Student: The target is Branchiostoma profilin: MSWQQYVDQHLVATQCVTMAAICGLDGSIWAKSNGLELSQDEVATLARSFSKDEVLAANGIRIGGTKYIYLSGDDKLIRGKKDRQGVHIVKTKTAMVMALYAEPILPEQCAVVVEKLGDWLIQNDL

The starting minibinder is: MNISEEEQLEIFEEVAKEAYELFSKEYNVKDFEEFERLFRINMMDVNALLAKHVKRRGLDFSKKELAELLMENTEAILDSYAKILQ

Here is the predicted structure of the unmutated complex.
């Protein structure tokens, strides 16, 4: 079972996200969909930002150099938006599951897919 | 893993059929494409069905082995049910 299979078959193939990635909490990128720009520095910053509401509100969420406005989150969740696009990020024991969405995909469609994969990883001690 | 190819196919068909029945209780499963999408989203539910069918046949899979069986065979399980519908 590869991380690329998770991204391709259980995130992108659902048609509820436009792009996706699964990353380690140290900033490493384990898999990502084609065309998603994402740096190790951006991943590491996000991994440190869960529950940091004031920091996320001030600095936003940066993915591929693009800034998303922080909407909400907690110790396992970060949500952001830019225009008619958004990002949903969940943290597991070892990883972050990240997805972008855009119209006509609804935020809750993306959330369900990302969160269910996160739950599956947690159930399997990942 | 000591599953014959024929036994594996039987398990996959049963899992797919039960997944379809399960999803149809909560969702409007209009076609195979929607079933396939729900199947890929709801891995925990499908894995529970897979666990039930392997256990019923006296097969001893660890939690990790079951997850691997599901994830490596998602396409095969979906394909087995698509063939039944034809």
């Amino acid at each position: 079972m590869s991380w690329q299979q998770y991204v391709d078959q259980h995130l992108v193939a659902t048609q509820c996200v436009t792009m996706a990635a699964i990353c380690g909490l140290d900033g490493s990128i384990w898999a990502k969909s084609n065309g998603l720009e994402l740096s190790q520095d951006e991943v590491a910053t996000l991994a440190r930002s869960f529950s940091k509401d004031e920091v996320l509100a001030a600095n936003g969420i940066r993915i591929g150099g693009t800034k998303y406005i922080y909407l909400s989150g907690d110790d396992k969740l970060i949500r952001g938006k830019k225009d008619r696009q958004g990002v949903h990020i969940v943290k597991t024991k070892t990883a972050m599951v990240m997805a972008l969405y855009a119209e006509p995909i609804l935020p809750e469609q993306c959330a369900v897919v990302v969160e269910k994969l996160g739950d599956w990883l947690i159930q399997n001690d990942l | 893993m000591n599953i014959s190819e024929e036994e594996q196919l039987e398990i996959f068909e049963e899992v797919a059929k039960e997944a379809y029945e399960l999803f149809s209780k909560e969702y409007n499963v209009k076609d195979f494409e929607e079933f396939e999408r729900l199947f890929r989203i709801n891995m925990m539910d499908v894995n529970a069905l897979l666990a039930k069918h392997v256990k019923r046949r006296g097969l001893d899979f660890s939690k990790k082995e079951l997850a691997e069986l599901l994830m490596e065979n998602t396409e095969a399980i979906l394909d087995s049910y698509a063939k039944i519908l034809q």

Where do they meet?

Tutor: Mainly on target helices carrying Y6, H10 and T14, and V113, K116, L117 and W120. All structures and binding effects here are computed and would need experimental confirmation. Each step makes replacements in the baseline, the best binder so far.

Student: Is R40K with A67Q a favourable change?

Tutor: No, it is predicted to be strongly unfavourable. Binder R40 makes a backbone hydrogen bond with target H10, and A67 rests against target W120. Glutamine may crowd that ring, but the variant has no reliable pose to inspect.

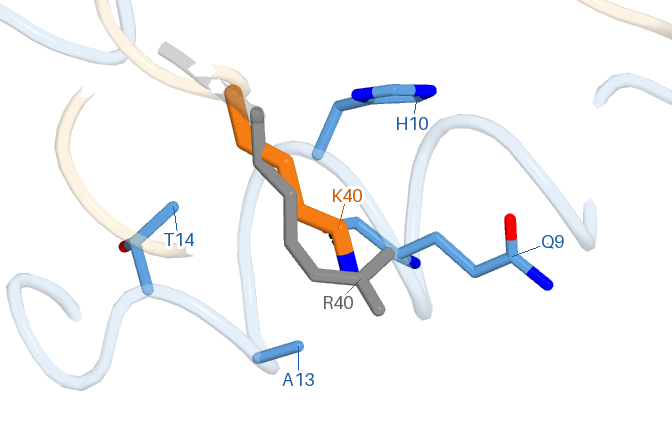
R40K beside target Q9, H10, A13 and T14, with the old side chain gray, the new orange and target residues blue. Only one of the repeated predictions is pictured each time, with dashes for its possible hydrogen bonds; some don't hold up in repeat predictions, and the text doesn't count them.

Student: Will profilin be bound less tightly after A67V and E75R?

Tutor: Yes, far less tightly, by prediction, with no dependable pose. Binder E75 only grazes target Q9, so I suspect branched valine is too bulky against target W120, though the charge reversal could contribute.

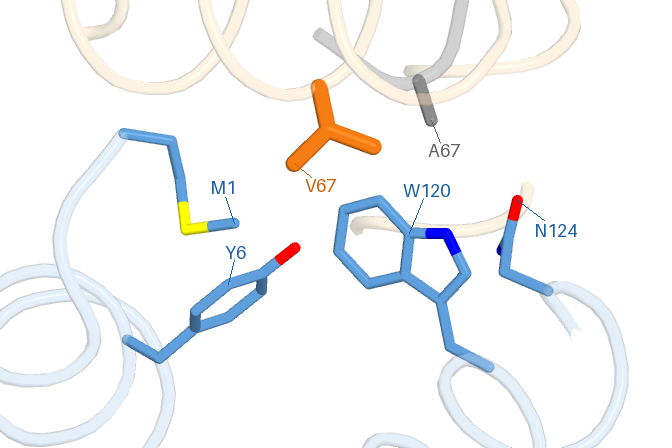
A67V beside target M1, Y6, W120 and N124.

Student: Can M44G with M71Q be regarded as beneficial?

Tutor: No, it is modelled as very detrimental. Binder M71 nestles among target M1, Y6, H10 and W120. Polar glutamine hydrogen-bonds to Y6 but keeps only the packing on M1. Glycine surrenders most of M44's contact with target D119, W120 and Q123, and binder I41 and M43 lose some packing too.

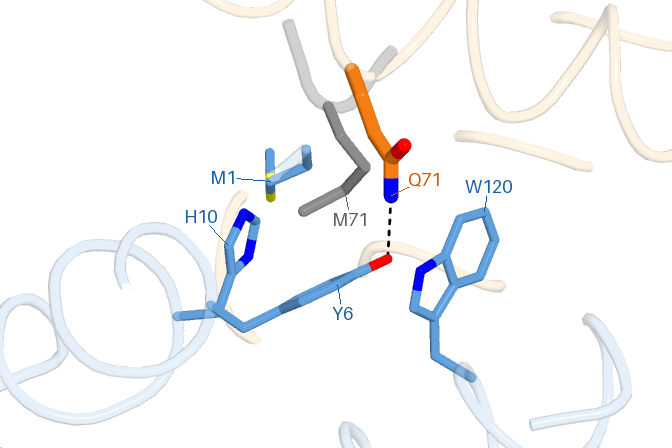
M71Q beside target M1, Y6, H10 and W120.

Student: Is N47E with E68N favourable?

Tutor: No, the prediction is much worse, and the pose uncertain. Binder N47 lies against target W120, where a negative charge may fit poorly. Binder E68 has no lasting contact to lose.

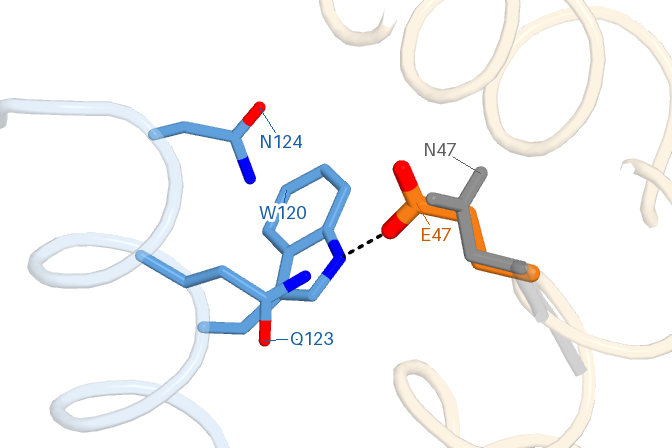
N47E beside target W120, Q123 and N124.

Student: Will binding be weaker after V46G and E72Q?

Tutor: No, it is predicted to be tighter, and both enter the baseline. Binder position 46 stays off the target, while Q72 brushes target Q5 as well as M1. Binder T74 and E75 now pack against target H10 and Q9, so helix 4 may sit better, though neither replacement clearly explains why.

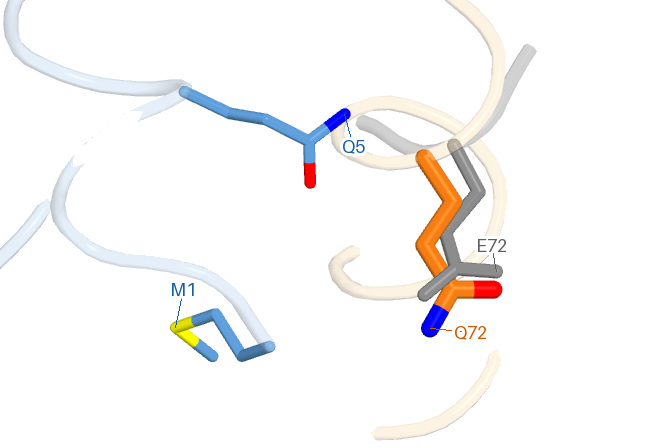
E72Q beside target M1 and Q5.

Student: Can I41E with E75P be called beneficial?

Tutor: No, it is computed to be highly detrimental, leaving no trustworthy pose. Binder I41 covers target T14, V113 and K116, where burying a carboxylate could be costly. Proline may also distort helix 4 where E75 meets target Q9.

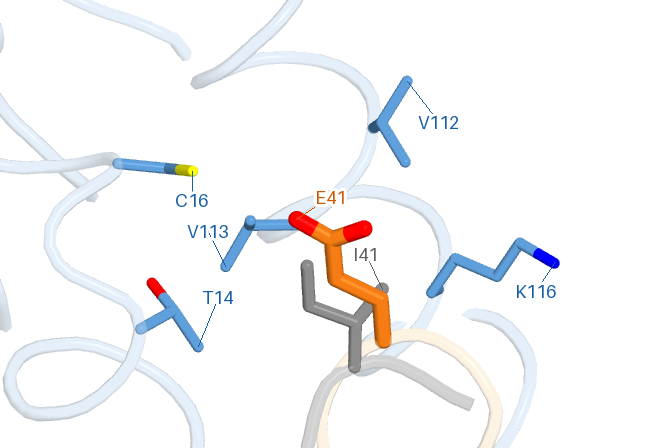
I41E laid onto the baseline's pose, beside target T14, V113 and K116.

Student: Is R40Y with Y81I favourable?

Tutor: No, the predicted loss is large. In this baseline, binder R40 hydrogen-bonds with target Q9 and H10 and leans on A13, while Y81 has no steady contact. Tyrosine may lack arginine's flexible reach, but the new pose is too doubtful to tell.

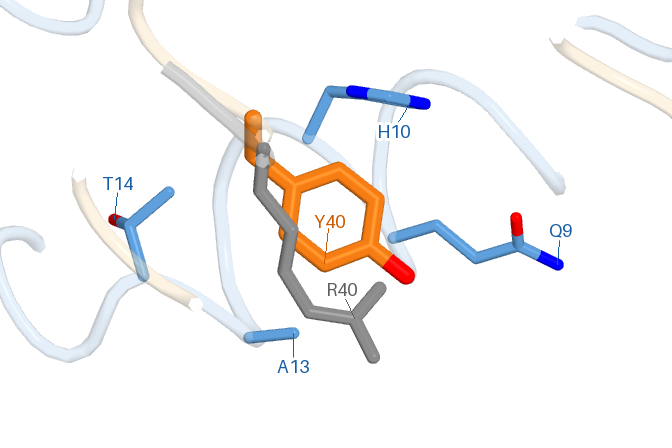
R40Y laid onto the baseline's pose, beside target Q9, H10 and A13.

Student: Will profilin be held less tightly after K63R and E68K?

Tutor: Yes, much less tightly in the model. Binder position 63 trades a hydrogen bond to the target Q123 backbone for a salt bridge with D125, and K68 finds no partner. Binder T74 and E75 lose their packing, suggesting that the new ion pair cannot offset a poorer fit along helix 4.

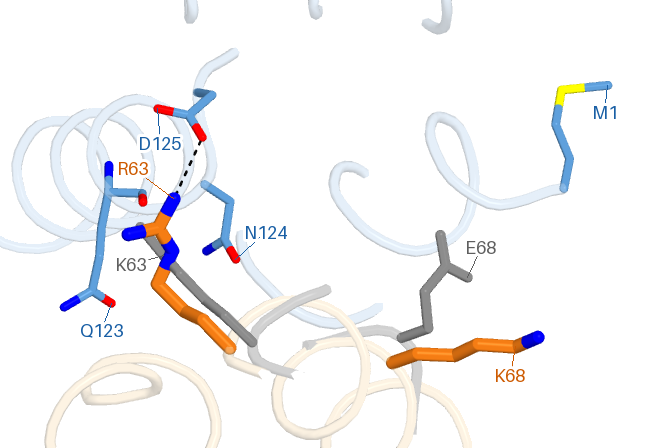
K63R and E68K beside target M1, Q123, N124 and D125.

Student: Can L70F with Y81M be considered beneficial?

Tutor: Yes, a benefit is predicted, and both are kept. The contacts don't explain it: binder F70 touches target W120 more lightly than leucine does, and position 81 stays clear of the target.

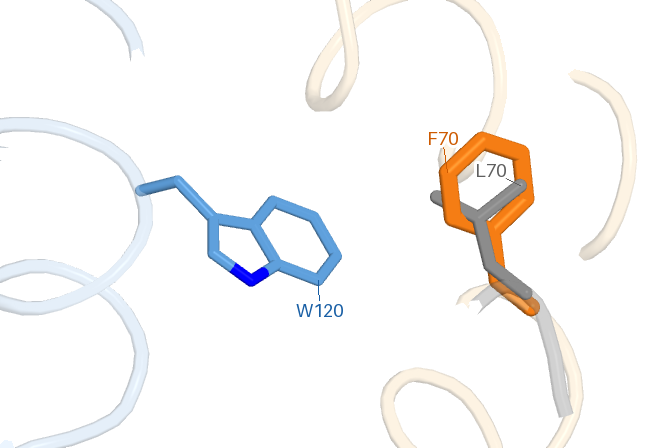
L70F beside target W120.

Student: Is R40Q with F70M favourable?

Tutor: No, it is expected to be far worse, with no convincing pose. Glutamine is shorter than arginine and uncharged, so it may not sustain the contacts around target Q9 and A13. Methionine also removes a ring near target W120.

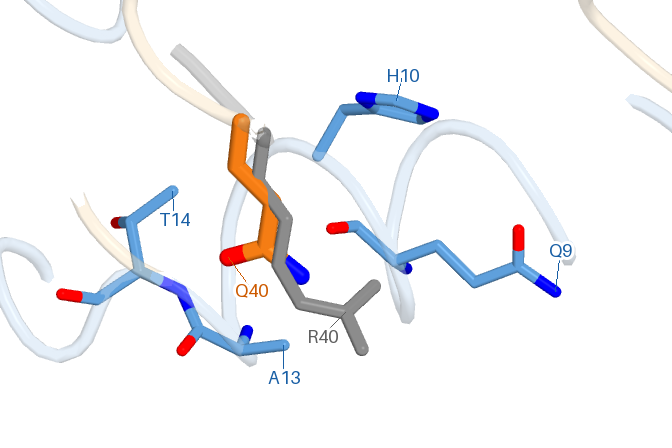
R40Q laid onto the baseline's pose, beside target Q9, H10 and A13.

Student: Will binding be weaker after M44G and T74F?

Tutor: No, the prediction is tighter, and both carry forward. Binder F74 packs against target H10 as threonine does, but offers a broad aromatic face. G44 hardly reaches target W120, while binder M43 gains target Y6. So M44 seems dispensable here, which casts suspicion on M71Q in the earlier pairing.

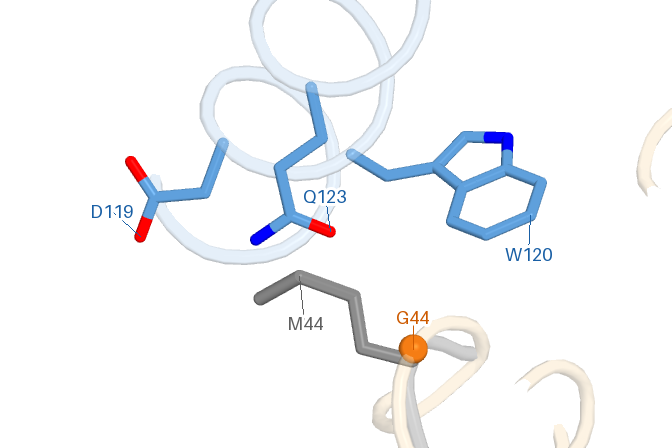
M44G beside target D119, W120 and Q123.

Student: Can M43H with N47M be regarded as beneficial?

Tutor: No, it is predicted to be severely detrimental, and the pose is unresolved. Binder M43 fits among target Y6, H10, L117 and W120, a largely hydrophobic hollow that probably disfavours rigid, polar histidine. The longer side chain at 47 might also crowd W120.

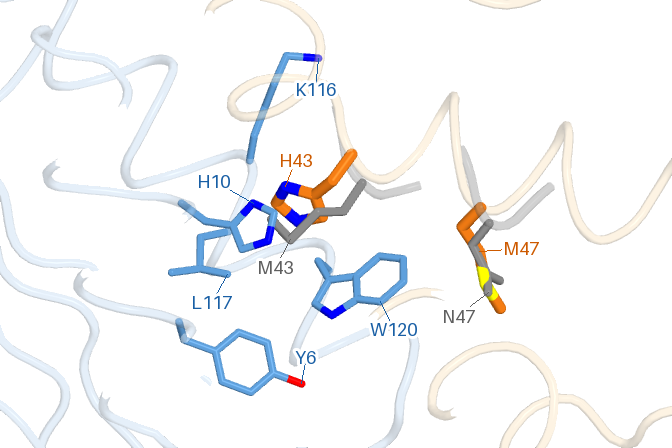
M43H and N47M beside target Y6, H10, L117 and W120.

Student: Is R37L with R40Y favourable?

Tutor: No, it is modelled as far worse, without a reliable pose. Binder R37 rests on target T14, and R40 now bonds to both the backbone and side chain of target Q9. Tyrosine at 40 fares badly with different partners, making it the likelier cause.

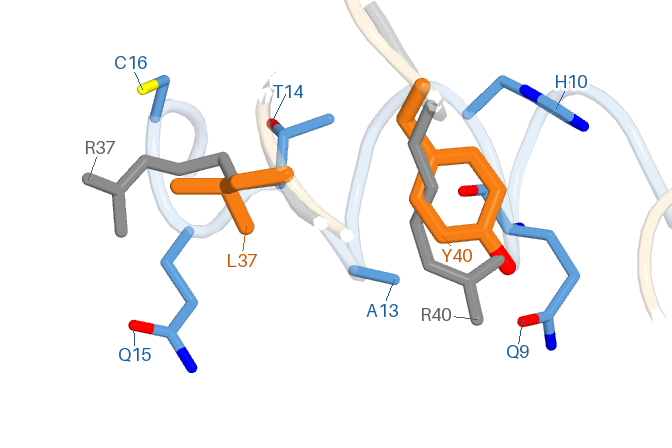
R37L and R40Y laid onto the baseline's pose, beside target Q9, H10, A13 and T14.

Student: Will profilin be bound less tightly after R40L and F74Q?

Tutor: Yes, predicted binding falls sharply. Binder L40 keeps the backbone bond with target H10 and packs there, but its hydrocarbon side chain cannot hydrogen-bond to Q9. Binder Q74 merely skims target M1 and H10, and binder M43, F70 and M71 lose contacts with target Y6, W120 and Q5, respectively.

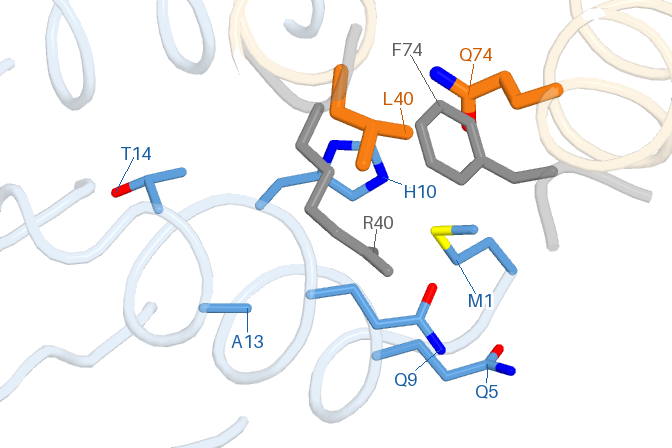
R40L and F74Q beside target M1, Q5, Q9 and H10.

Student: Can F70M with F74R be called beneficial?

Tutor: No, the computed penalty is large and the pose uncertain. In this baseline, binder F70 packs against target W120 and F74 against H10. Flexible chains, one of them charged, probably cover those rings less well.

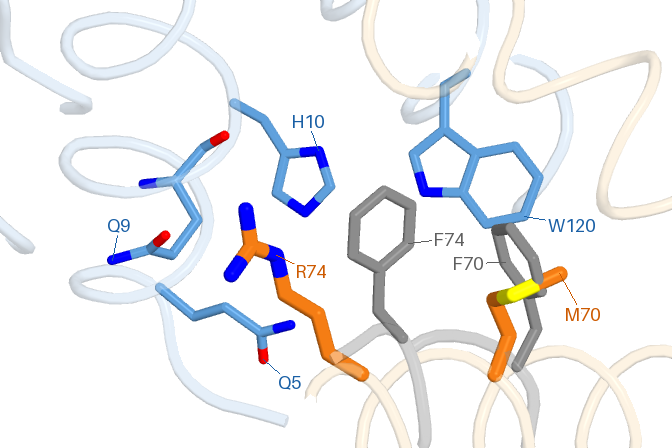
F70M and F74R laid onto the baseline's pose, beside target Q5, Q9, H10 and W120.

Student: Is I41F with E68K favourable?

Tutor: No, it is predicted to be strongly unfavourable, with no credible pose. Phenylalanine may be too large for isoleucine's place among target T14, V113 and K116. Binder E68 only brushes target M1, but E68K accompanies an earlier loss too, so either could matter.

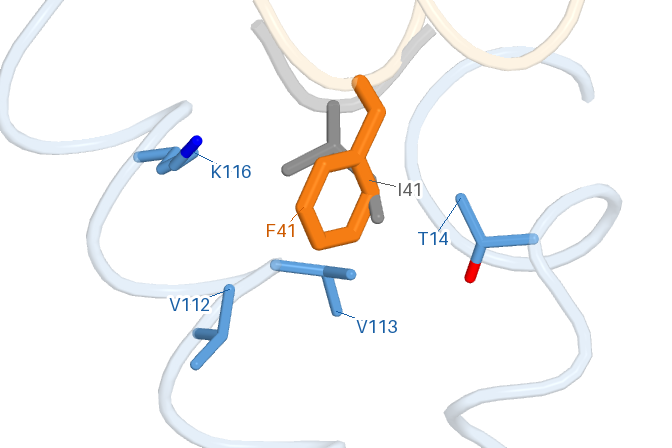
I41F beside target T14, V112, V113 and K116.

Student: Which design is best overall?

Tutor: The one carrying M44G, V46G, L70F, E72Q, T74F and Y81M, predicted to bind far better than the start, with a confidently modelled interface: MNISEEEQLEIFEEVAKEAYELFSKEYNVKDFEEFERLFRINMGDGNALLAKHVKRRGLDFSKKELAELFMQNFEAILDSMAKILQ

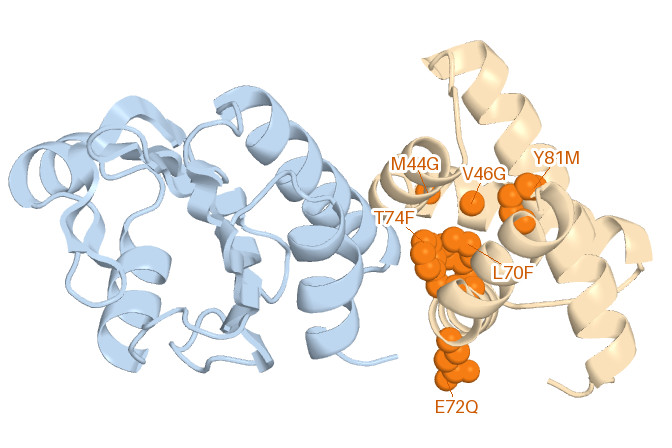
The final complex, with the target pale blue, the binder pale orange and side chains that differ from the start as orange spheres.

Student: What does this target want from a binder?

Tutor: The predictions favour hydrophobic cover for its rings: binder M43 and M71 against target Y6, H10 and W120, F70 beside W120, and F74 on H10. Small A67 and neutral N47 also suit W120, while medium-sized I41 suits target T14, V113 and K116.

Around that core, they favour binder R37 on target T14 and hydrogen bonds from binder R40 to target Q9, N42 to K116, and K63 to the Q123 backbone.

They argue against replacing R40, putting polar or charged groups at binder positions 41, 43, 71 or 74, adding bulk at 41 or 67, and placing proline in helix 4. Since every replacement comes in a pair, each of these preferences remains an inference.